Designing an antibody Fv against photosystem reaction center subunit H

The target is photosystem reaction center subunit H from Bradyrhizobium, possibly a single domain of it: MPTVMVRATTILGEFEQVQAELIGKAVILSDGKAGTVETVWLDELHGLRISIRGHDGRWPISTIKLVQTR

The starting Fv, numbered sequentially along its heavy (H:) and light (L:) chains, is: VH: EVQLQQSGPDLVKPGASVKISCKTSGYTFTDQDVHWVKQSHGKSLEWIGGIMKFYNKISYNQKFKDKATMTVDKSSSTGYMELRSLTSEDSAVYYCTRLNYDPDGGISFDYWGQGTLVTVSS VL: DIQMTQTTSSLSASLGDRVTITCSASQGIGYDLNWYQQKPDGTVKLLIYYASNLQSGVPSRFSGSGSGTDYSLTISNLEPEDIATYYCQQTEDLPLTFGGGTKLEIK

Predicted complex (target, then binder):
């Protein structure tokens, strides 16, 4: 059984990896609005959400799509 | 059918406590299902607290953390809110309501109890 | 805390009218905005969630719109049973907060 410190480090590493993969990426929201991911949030009410540069508010990660590269 | 049935109205004296019940039916009860809302003088609605989906801990509106205590009895699918050290400012209608997470990203209070009038006599 | 403002506290309209009730947030809340109806007897129902989604069992004459900070609830063909007070609510951040309400009366 891993120690609590090992488990905590793993959780933080996974969160950092998600931030690295999303921050700076172009996304499309479920309403068709496009933008660039600015921050990745984890909160008690919504779980994992993102913010978009130039817009106030945060959106659930389940409602975004990454823009395809050709 | 989802129903939230609250205990009846209370007339109480200043300094006393009151415990309001909210019995749920028509769905599978979880701790996060019951939240509480205060409505003073029939106009303002204020969220008091409830359990959030992503934590195993009751979140209180800071305004009410020293006033309200929420508990749950899973075996009877009933939530409770106790209000302590009552003053005239606590006279209000208190609602229980169900917090719902929609698969497409929305969070809402989708079903409400009928409300419980608490009147603190002066 | 996020403040929700309904600048119109009371509104009168005729049967059959299109009625629009507005709500603004003190900061951006995306689509995390709900509308509730409270009847004179105190009964509360969810009408609209996530800014524009119609709750099951709610008549299609109700619709919601808006994003960011400015939101509207529209009733396209006012009926007698629509006499109520309407509240917006944000779910972007804790504490959850409601607007002050707009009381709708039929003239």
């Amino acid at each position: 059984m891993p120690t609590v410190m090992v488990r905590a480090t793993t959780i933080l590493g996974e969160f950092e990896q998600v931030q690295a993969e999303l921050i700076g990426k172009a996304v499309i929201l479920s309403d068709g609005k496009a933008g660039t991911v600015e921050t990745v949030w984890l909160d008690e009410l919504h779980g994992l959400r993102i913010s978009i540069r130039g817009h106030d508010g945060r959106w659930p990660i389940s409602t975004i799509k990454l823009v395809q590269t050709r | 059918e989802v129903q939230l049935q609250q205990s009846g109205p209370d007339l109480v004296k200043p300094g006393a406590s009151v415990k309001i019940s909210c019995k749920t039916s028509g769905y599978t009860f979880t701790d996060q299902d019951v939240h509480w809302v205060k409505q003073s003088h029939g106009k303002s609605l204020e969220w008091i607290g409830g359990i959030m989906k992503f934590y195993n801990k009751i979140s209180y509106n800071q305004k009410f953390k020293d006033k309200a205590t929420m508990t749950v009895d899973k075996s009877s699918s009933t939530g409770y809110m106790e209000l302590r050290s009552l003053t005239s400012e606590d006279s209000a209608v208190y609602y229980c309501t169900r917090l719902n997470y929609d698969p497409d990203g929305g969070i809402s209070f989708d079903y409400w109890g009928q409300g419980t009038l608490v009147t603190v006599s002066s | 805390d996020i403040q929700m403002t309904q600048t119109t506290s009371s509104l009168s309209a005729s049967l059959g009218d299109r009625v629009t009730i507005t709500c603004s947030a003190s900061q951006g809340i995306g689509y995390d905005l709900n509308w509730y109806q409270q009847k004179p007897d105190g009964t509360v129902k969810l009408l609209i969630y996530y800014a524009s989604n119609l709750q099951s069992g709610v008549p299609s004459r109700f619709s919601g719109s808006g994003s960011g900070t400015d939101y509207s609830l529209t009733i396209s063909n006012l009926e007698p049973e629509d006499i109520a007070t309407y509240y917006c609510q944000q779910t972007e951040d804790l504490p959850l907060t409601f607007g002050g309400g707009t009381k709708l009366e039929i003239k």

Every structure and binding effect described here is a computed prediction rather than a measurement.

Where does step 1, H:Met52→Leu + H:Phe54→Tyr, stand relative to the starting design? It is ahead in predicted binding and becomes the running best. In CDR-H2, H:Leu52 rests against target Glu44 and Leu45, as methionine did (target residues carry no prefix). H:Tyr54 keeps the ring's contacts with Glu44, His46 and Gly47 but leaves Leu45. The contacts do not explain the gain, and neither swap can be credited alone.

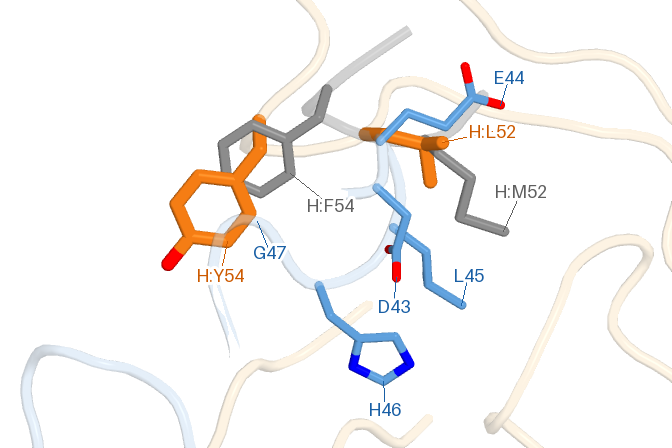
H:Met52→Leu + H:Phe54→Tyr beside target Asp43 to Gly47, with old side chains gray, new ones orange and target residues blue. Only one of the repeated predictions is pictured each time, with dashes for its possible hydrogen bonds; the description keeps to bonds found in a majority of the models.

Does step 2, H:Tyr101→Asn + L:Leu94→Pro, help or harm binding? It harms predicted binding and is dropped. H:Tyr101 in CDR-H3 lies against Leu45 and hydrogen-bonds to its backbone, whereas the shorter asparagine makes no lasting contact. In CDR-L3, proline keeps leucine's contact with Leu45 but loses Glu44. A new hydrogen bond from the H:Pro103 backbone to Ser62 apparently cannot compensate.

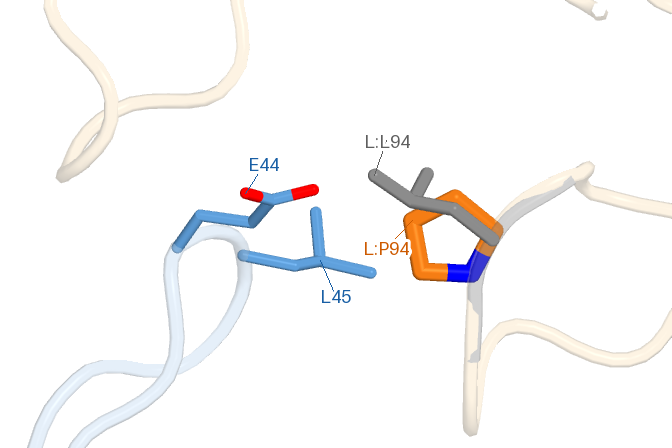
L:Leu94→Pro near target Glu44 and Leu45, with the old binder laid onto the new pose.

Does step 3, H:Tyr101→Gln + L:Tyr31→Arg, make the Fv bind better? No, it is predicted to bind worse, and the running best stands. Glutamine also loses the hold of H:Tyr101 on Leu45, suggesting that an amide is a poor substitute for this ring. In CDR-L1, L:Arg31 reaches Asp56, where tyrosine has no steady partner in the running best, but forms no salt bridge.

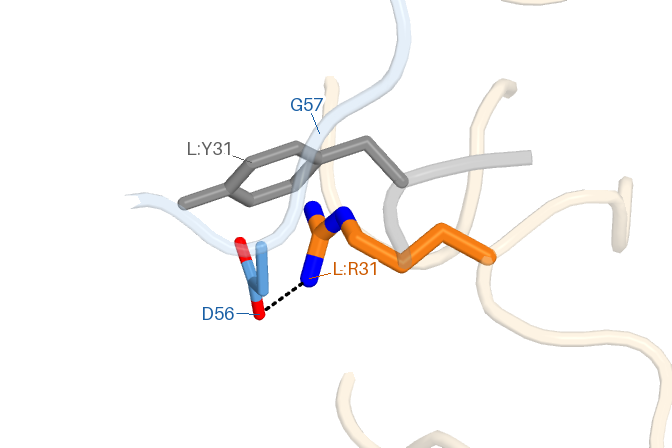
L:Tyr31→Arg near target Asp56 and Gly57.

What does step 4, H:Tyr54→Asp + H:Leu99→Gly, do to the strength of the complex? It greatly weakens the modelled complex and is discarded. The variant cannot be placed reliably, so its contacts are unknown. Aspartate may be repelled by Glu44, and it removes the ring covering that residue, His46 and Gly47. H:Leu99 makes no consistent target contact, but glycine there could loosen CDR-H3.

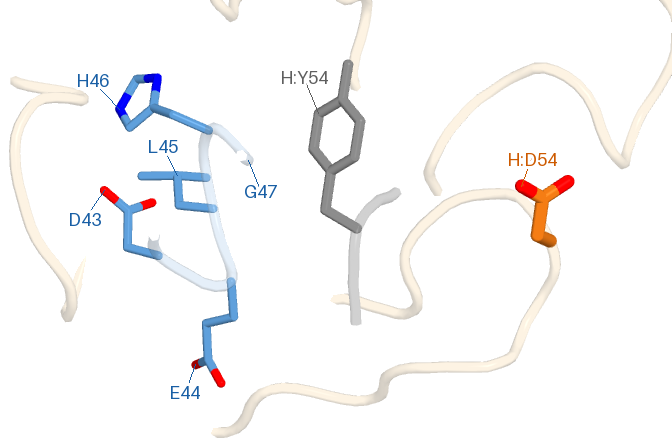
H:Tyr54→Asp beside target Asp43 to Gly47, with the variant laid onto the earlier design's pose.

How would step 5, H:Leu52→Arg + H:Tyr101→Val, change the interaction? It is expected to weaken it sharply, so neither swap stays. No trustworthy binding arrangement emerges. Although arginine might seem a good partner for Glu44, it puts a long, charged side chain where leucine also meets hydrophobic Leu45. Valine, meanwhile, has no side-chain group that could hydrogen-bond to the Leu45 backbone.

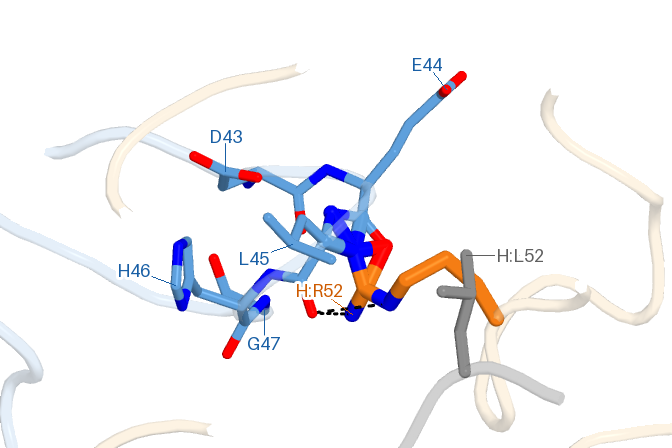
H:Leu52→Arg beside target Asp43 to Gly47.

If L:Tyr31→Phe + L:Leu94→Phe goes in at step 6, is the complex more or less stable? It is computed to be less stable, and the pair is set aside. L:Phe31 gains contacts with Asp56, Gly57 and Trp59, while L:Phe94 meets Glu44 and Leu45 just as leucine does. These contacts leave the decline unexplained: touching more of the target need not improve a design.

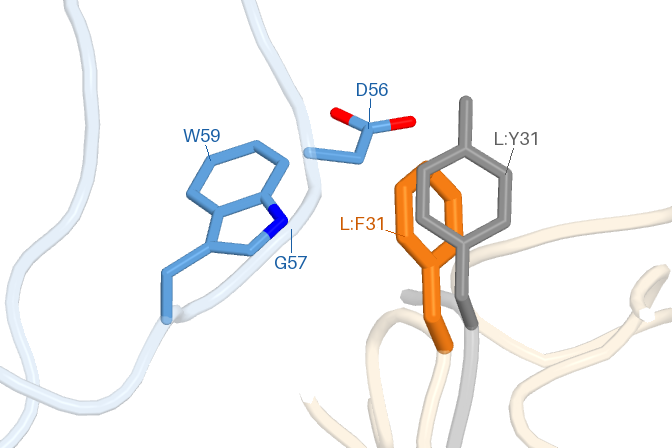
L:Tyr31→Phe near target Asp56, Gly57 and Trp59.

Where does step 7, H:Leu52→Ser + H:Ile107→Phe + L:Glu92→Gln, stand against the running best? It falls far behind in predicted binding and is dropped. With no dependable structure, the causes are inferences. Serine offers less surface to Glu44 and Leu45, and phenylalanine may crowd the spot where H:Ile107 of CDR-H3 meets Leu45 and His46. In CDR-L3, neutral glutamine cannot keep the salt bridges from L:Glu92 to Arg49 and Arg58.

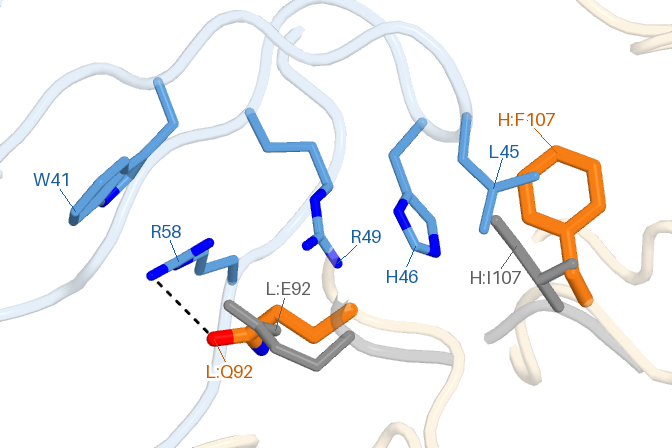
H:Ile107→Phe + L:Glu92→Gln among target Trp41, Leu45, His46, Arg49 and Arg58.

Does step 8, L:Gly30→Ser + L:Asp32→Phe + L:Glu92→Phe, help or harm binding? It helps, by prediction, and all three swaps enter the running best. In CDR-L1, L:Phe32 trades a salt bridge with Arg49 for packing against His46, while L:Ser30 only grazes target Ser30, Trp59 and Thr63, where glycine had no regular contact. L:Phe92 gives up the bridges to Arg49 and Arg58 and lies against Trp59 and Pro60. Its backbone still bonds to His46 and now also to Arg49.

The binder shifts as well, giving L:Asp93 a salt bridge to Arg49 but bringing it near the like charge of Asp43. Aromatic packing plausibly outweighs the lost charge pairs, which must compete with water, though no single swap is isolated.

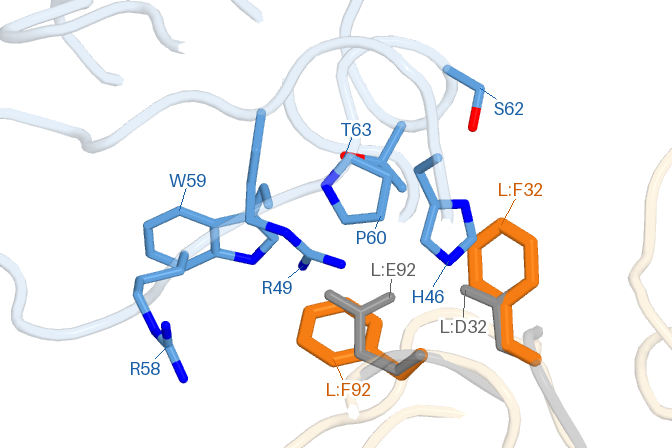
L:Asp32→Phe + L:Glu92→Phe near target His46, Arg49, Arg58, Trp59 and Pro60, with the old binder laid onto the new pose.

Does step 9, H:Ser59→Asn + L:Leu94→Arg, improve binding? No, predicted binding drops, and the running best is unchanged. L:Arg94 forms a salt bridge with Glu44 at the cost of leucine's packing against Glu44 and Leu45. In CDR-H2, H:Asn59 merely brushes Glu44, to which serine hydrogen-bonds. H:Tyr55 gains contacts with Leu42, Asp43 and Gly47, but H:Tyr101 loses its bond to Leu45 and H:Ile107 leaves His46. The new charge pair seems not to repay this disturbance.

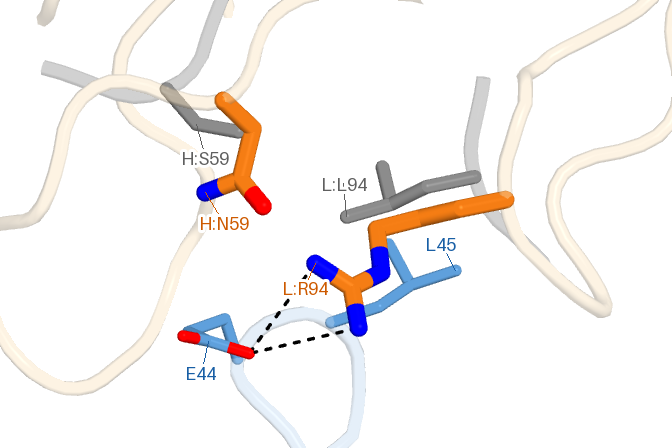
H:Ser59→Asn + L:Leu94→Arg beside target Glu44 and Leu45.

What does step 10, H:Tyr55→Phe + L:Asp93→Asn, do to the strength of the complex? It strengthens the modelled complex, and both swaps carry forward. In CDR-H2, H:Phe55 spreads from Glu44 onto Leu42 and Asp43. L:Asn93 replaces salt bridges to Arg49 and Arg58 with a hydrogen bond to Arg49, and removes the negative charge near Asp43. Broader packing, reduced repulsion or both may account for the gain, despite H:Ser59 losing its bond to Glu44.

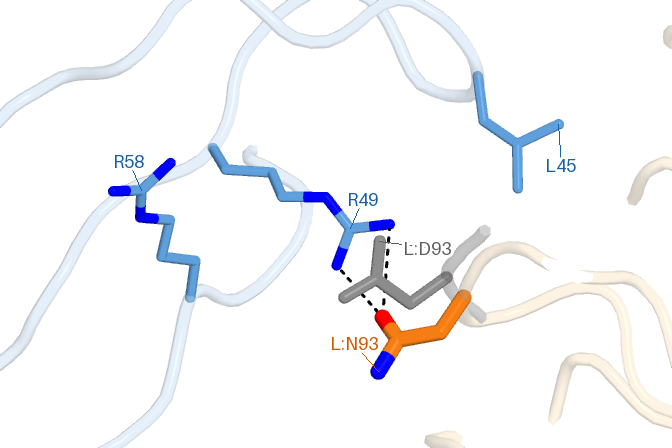
L:Asp93→Asn near target Leu45, Arg49 and Arg58.

How would step 11, L:Tyr31→Phe + L:Phe92→Arg + L:Leu94→Trp, change the interaction? It is predicted to weaken it severely and is not kept. The Fv finds no convincing position on the target. Arginine removes the ring lying on Trp59 and Pro60 and may repel Arg49, while tryptophan may be too bulky beside Glu44 and Leu45. The effect of taking the hydroxyl from L:Tyr31, now against target Ser30, is unclear.

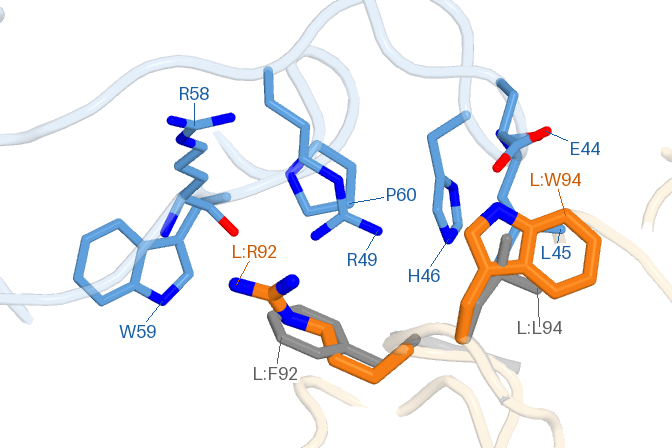
L:Phe92→Arg + L:Leu94→Trp near target Glu44 to His46, Arg49 and Arg58 to Pro60, with the variant laid onto the earlier design's pose.

If L:Tyr31→Gly + L:Phe92→Asp goes in at step 12, is the complex more or less stable? It is computed to be much less stable, so the running best holds. Glycine loses target Ser30. L:Asp92 keeps the backbone bonds to His46 and Arg49 and adds a salt bridge to Arg49, but abandons Trp59 and Pro60. Elsewhere, L:Asn93 loses its bond to Arg49 and H:Tyr54 gains a backbone bond to Glu44. The added polar contacts appear to be a poor exchange for the rings.

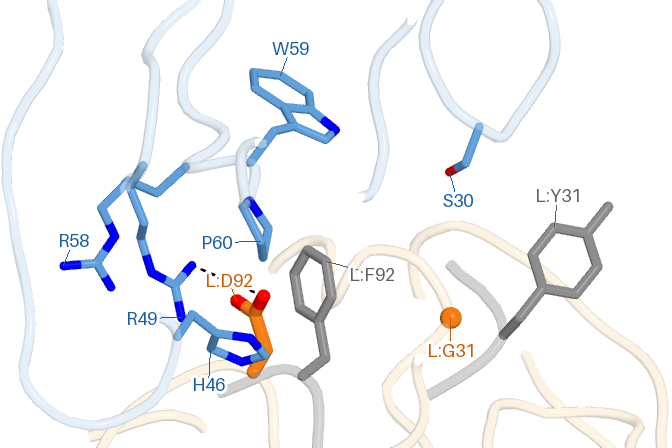
L:Tyr31→Gly + L:Phe92→Asp among target Ser30, His46, Arg49 and Arg58 to Pro60.

Where does step 13, H:Phe55→Trp + H:Tyr101→Asn, stand relative to the running best? It trails in predicted binding and is left out. Tryptophan keeps Asp43 and Glu44 but loses Leu42, and H:Asn101 only skims Leu45, without tyrosine's hydrogen bond. H:Ser59 regains its bond to Glu44 as H:Tyr54 slips off that residue. Losing H:Tyr101 is again a plausible cost, though tryptophan may contribute.

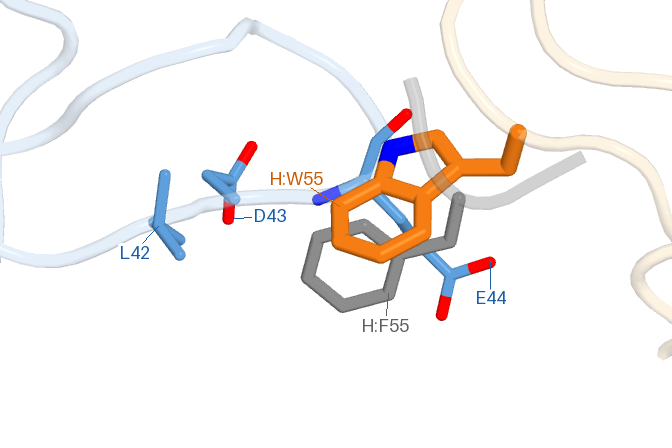
H:Phe55→Trp beside target Leu42, Asp43 and Glu44.

Does step 14, L:Tyr31→Gly + L:Phe92→Asp + L:Asn93→Asp, help or harm binding? It greatly harms predicted binding and is discarded. L:Asp92 retains its backbone bonds and pairs with Arg49 and Arg58, while L:Asp93 trades the hydrogen bond to Arg49 for packing and a salt bridge with Arg58. As in step 12, packing against target Ser30, Trp59 and Pro60 disappears, and extra negative charge does not seem to replace it.

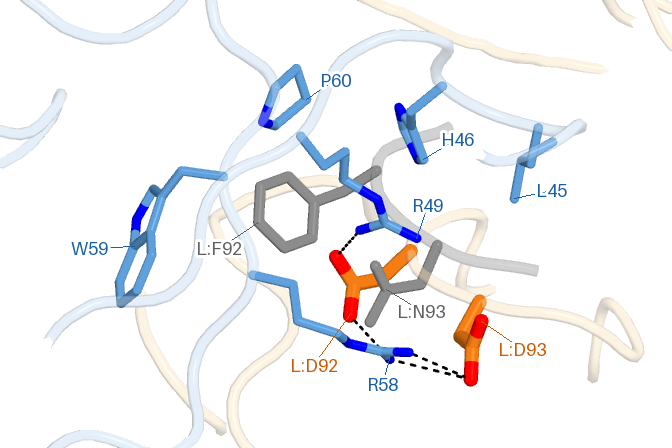
L:Phe92→Asp + L:Asn93→Asp among target Leu45, His46, Arg49 and Arg58 to Pro60.

Does step 15, H:Ser59→Thr + L:Tyr31→Arg, make the Fv bind better? No, predicted binding stays about the same, and the running best is retained. H:Thr59 sits against Glu44 and hydrogen-bonds to it, where serine scarcely reaches, but L:Arg31 loses tyrosine's contact with target Ser30. The effects may cancel, or both may be small.

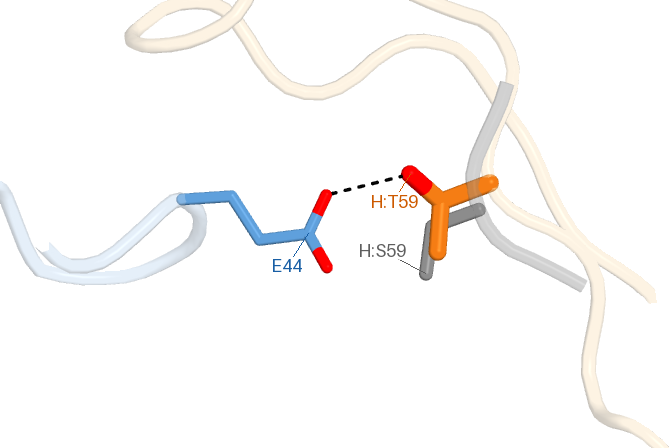
H:Ser59→Thr beside target Glu44.

The overall best design comes from step 10 and carries H:Met52→Leu + H:Phe54→Tyr + H:Tyr55→Phe + L:Gly30→Ser + L:Asp32→Phe + L:Glu92→Phe + L:Asp93→Asn. It is predicted to bind far better than the start, with moderate confidence in its modelled interface.

Its sequence is: VH: EVQLQQSGPDLVKPGASVKISCKTSGYTFTDQDVHWVKQSHGKSLEWIGGILKYFNKISYNQKFKDKATMTVDKSSSTGYMELRSLTSEDSAVYYCTRLNYDPDGGISFDYWGQGTLVTVSS VL: DIQMTQTTSSLSASLGDRVTITCSASQGISYFLNWYQQKPDGTVKLLIYYASNLQSGVPSRFSGSGSGTDYSLTISNLEPEDIATYYCQQTFNLPLTFGGGTKLEIK

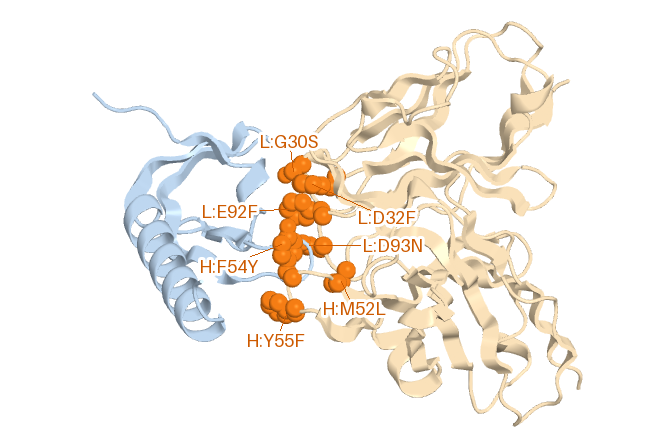
The whole final complex, with the target pale blue, the binder pale orange and side chains that differ from the start as orange spheres.

The predictions favor a binder that surrounds the target's Asp43 to Gly47 loop with hydrophobic and aromatic side chains, although every step combines swaps, so individual preferences remain inferences. Medium-sized aliphatic residues, H:Leu52, H:Ile107, L:Leu94 and L:Leu96, gather around Leu45. The rings of H:Tyr54 and H:Phe55 cover Leu42 to Gly47, and H:Tyr101 hydrogen-bonds to the Leu45 backbone.

On the light chain, they favor L:Phe32 against His46 and Thr63, L:Phe92 against Trp59 and Pro60, and neutral L:Asn93 bonding to Arg49. The backbones of L:Thr91 and L:Phe92 hold His46. They argue against replacing H:Tyr101 with smaller residues, putting charge at H:52 or H:54, exchanging L:Leu94 for proline, arginine or an aromatic ring, and giving up aromatic packing at L:92 for salt bridges to the target's arginines.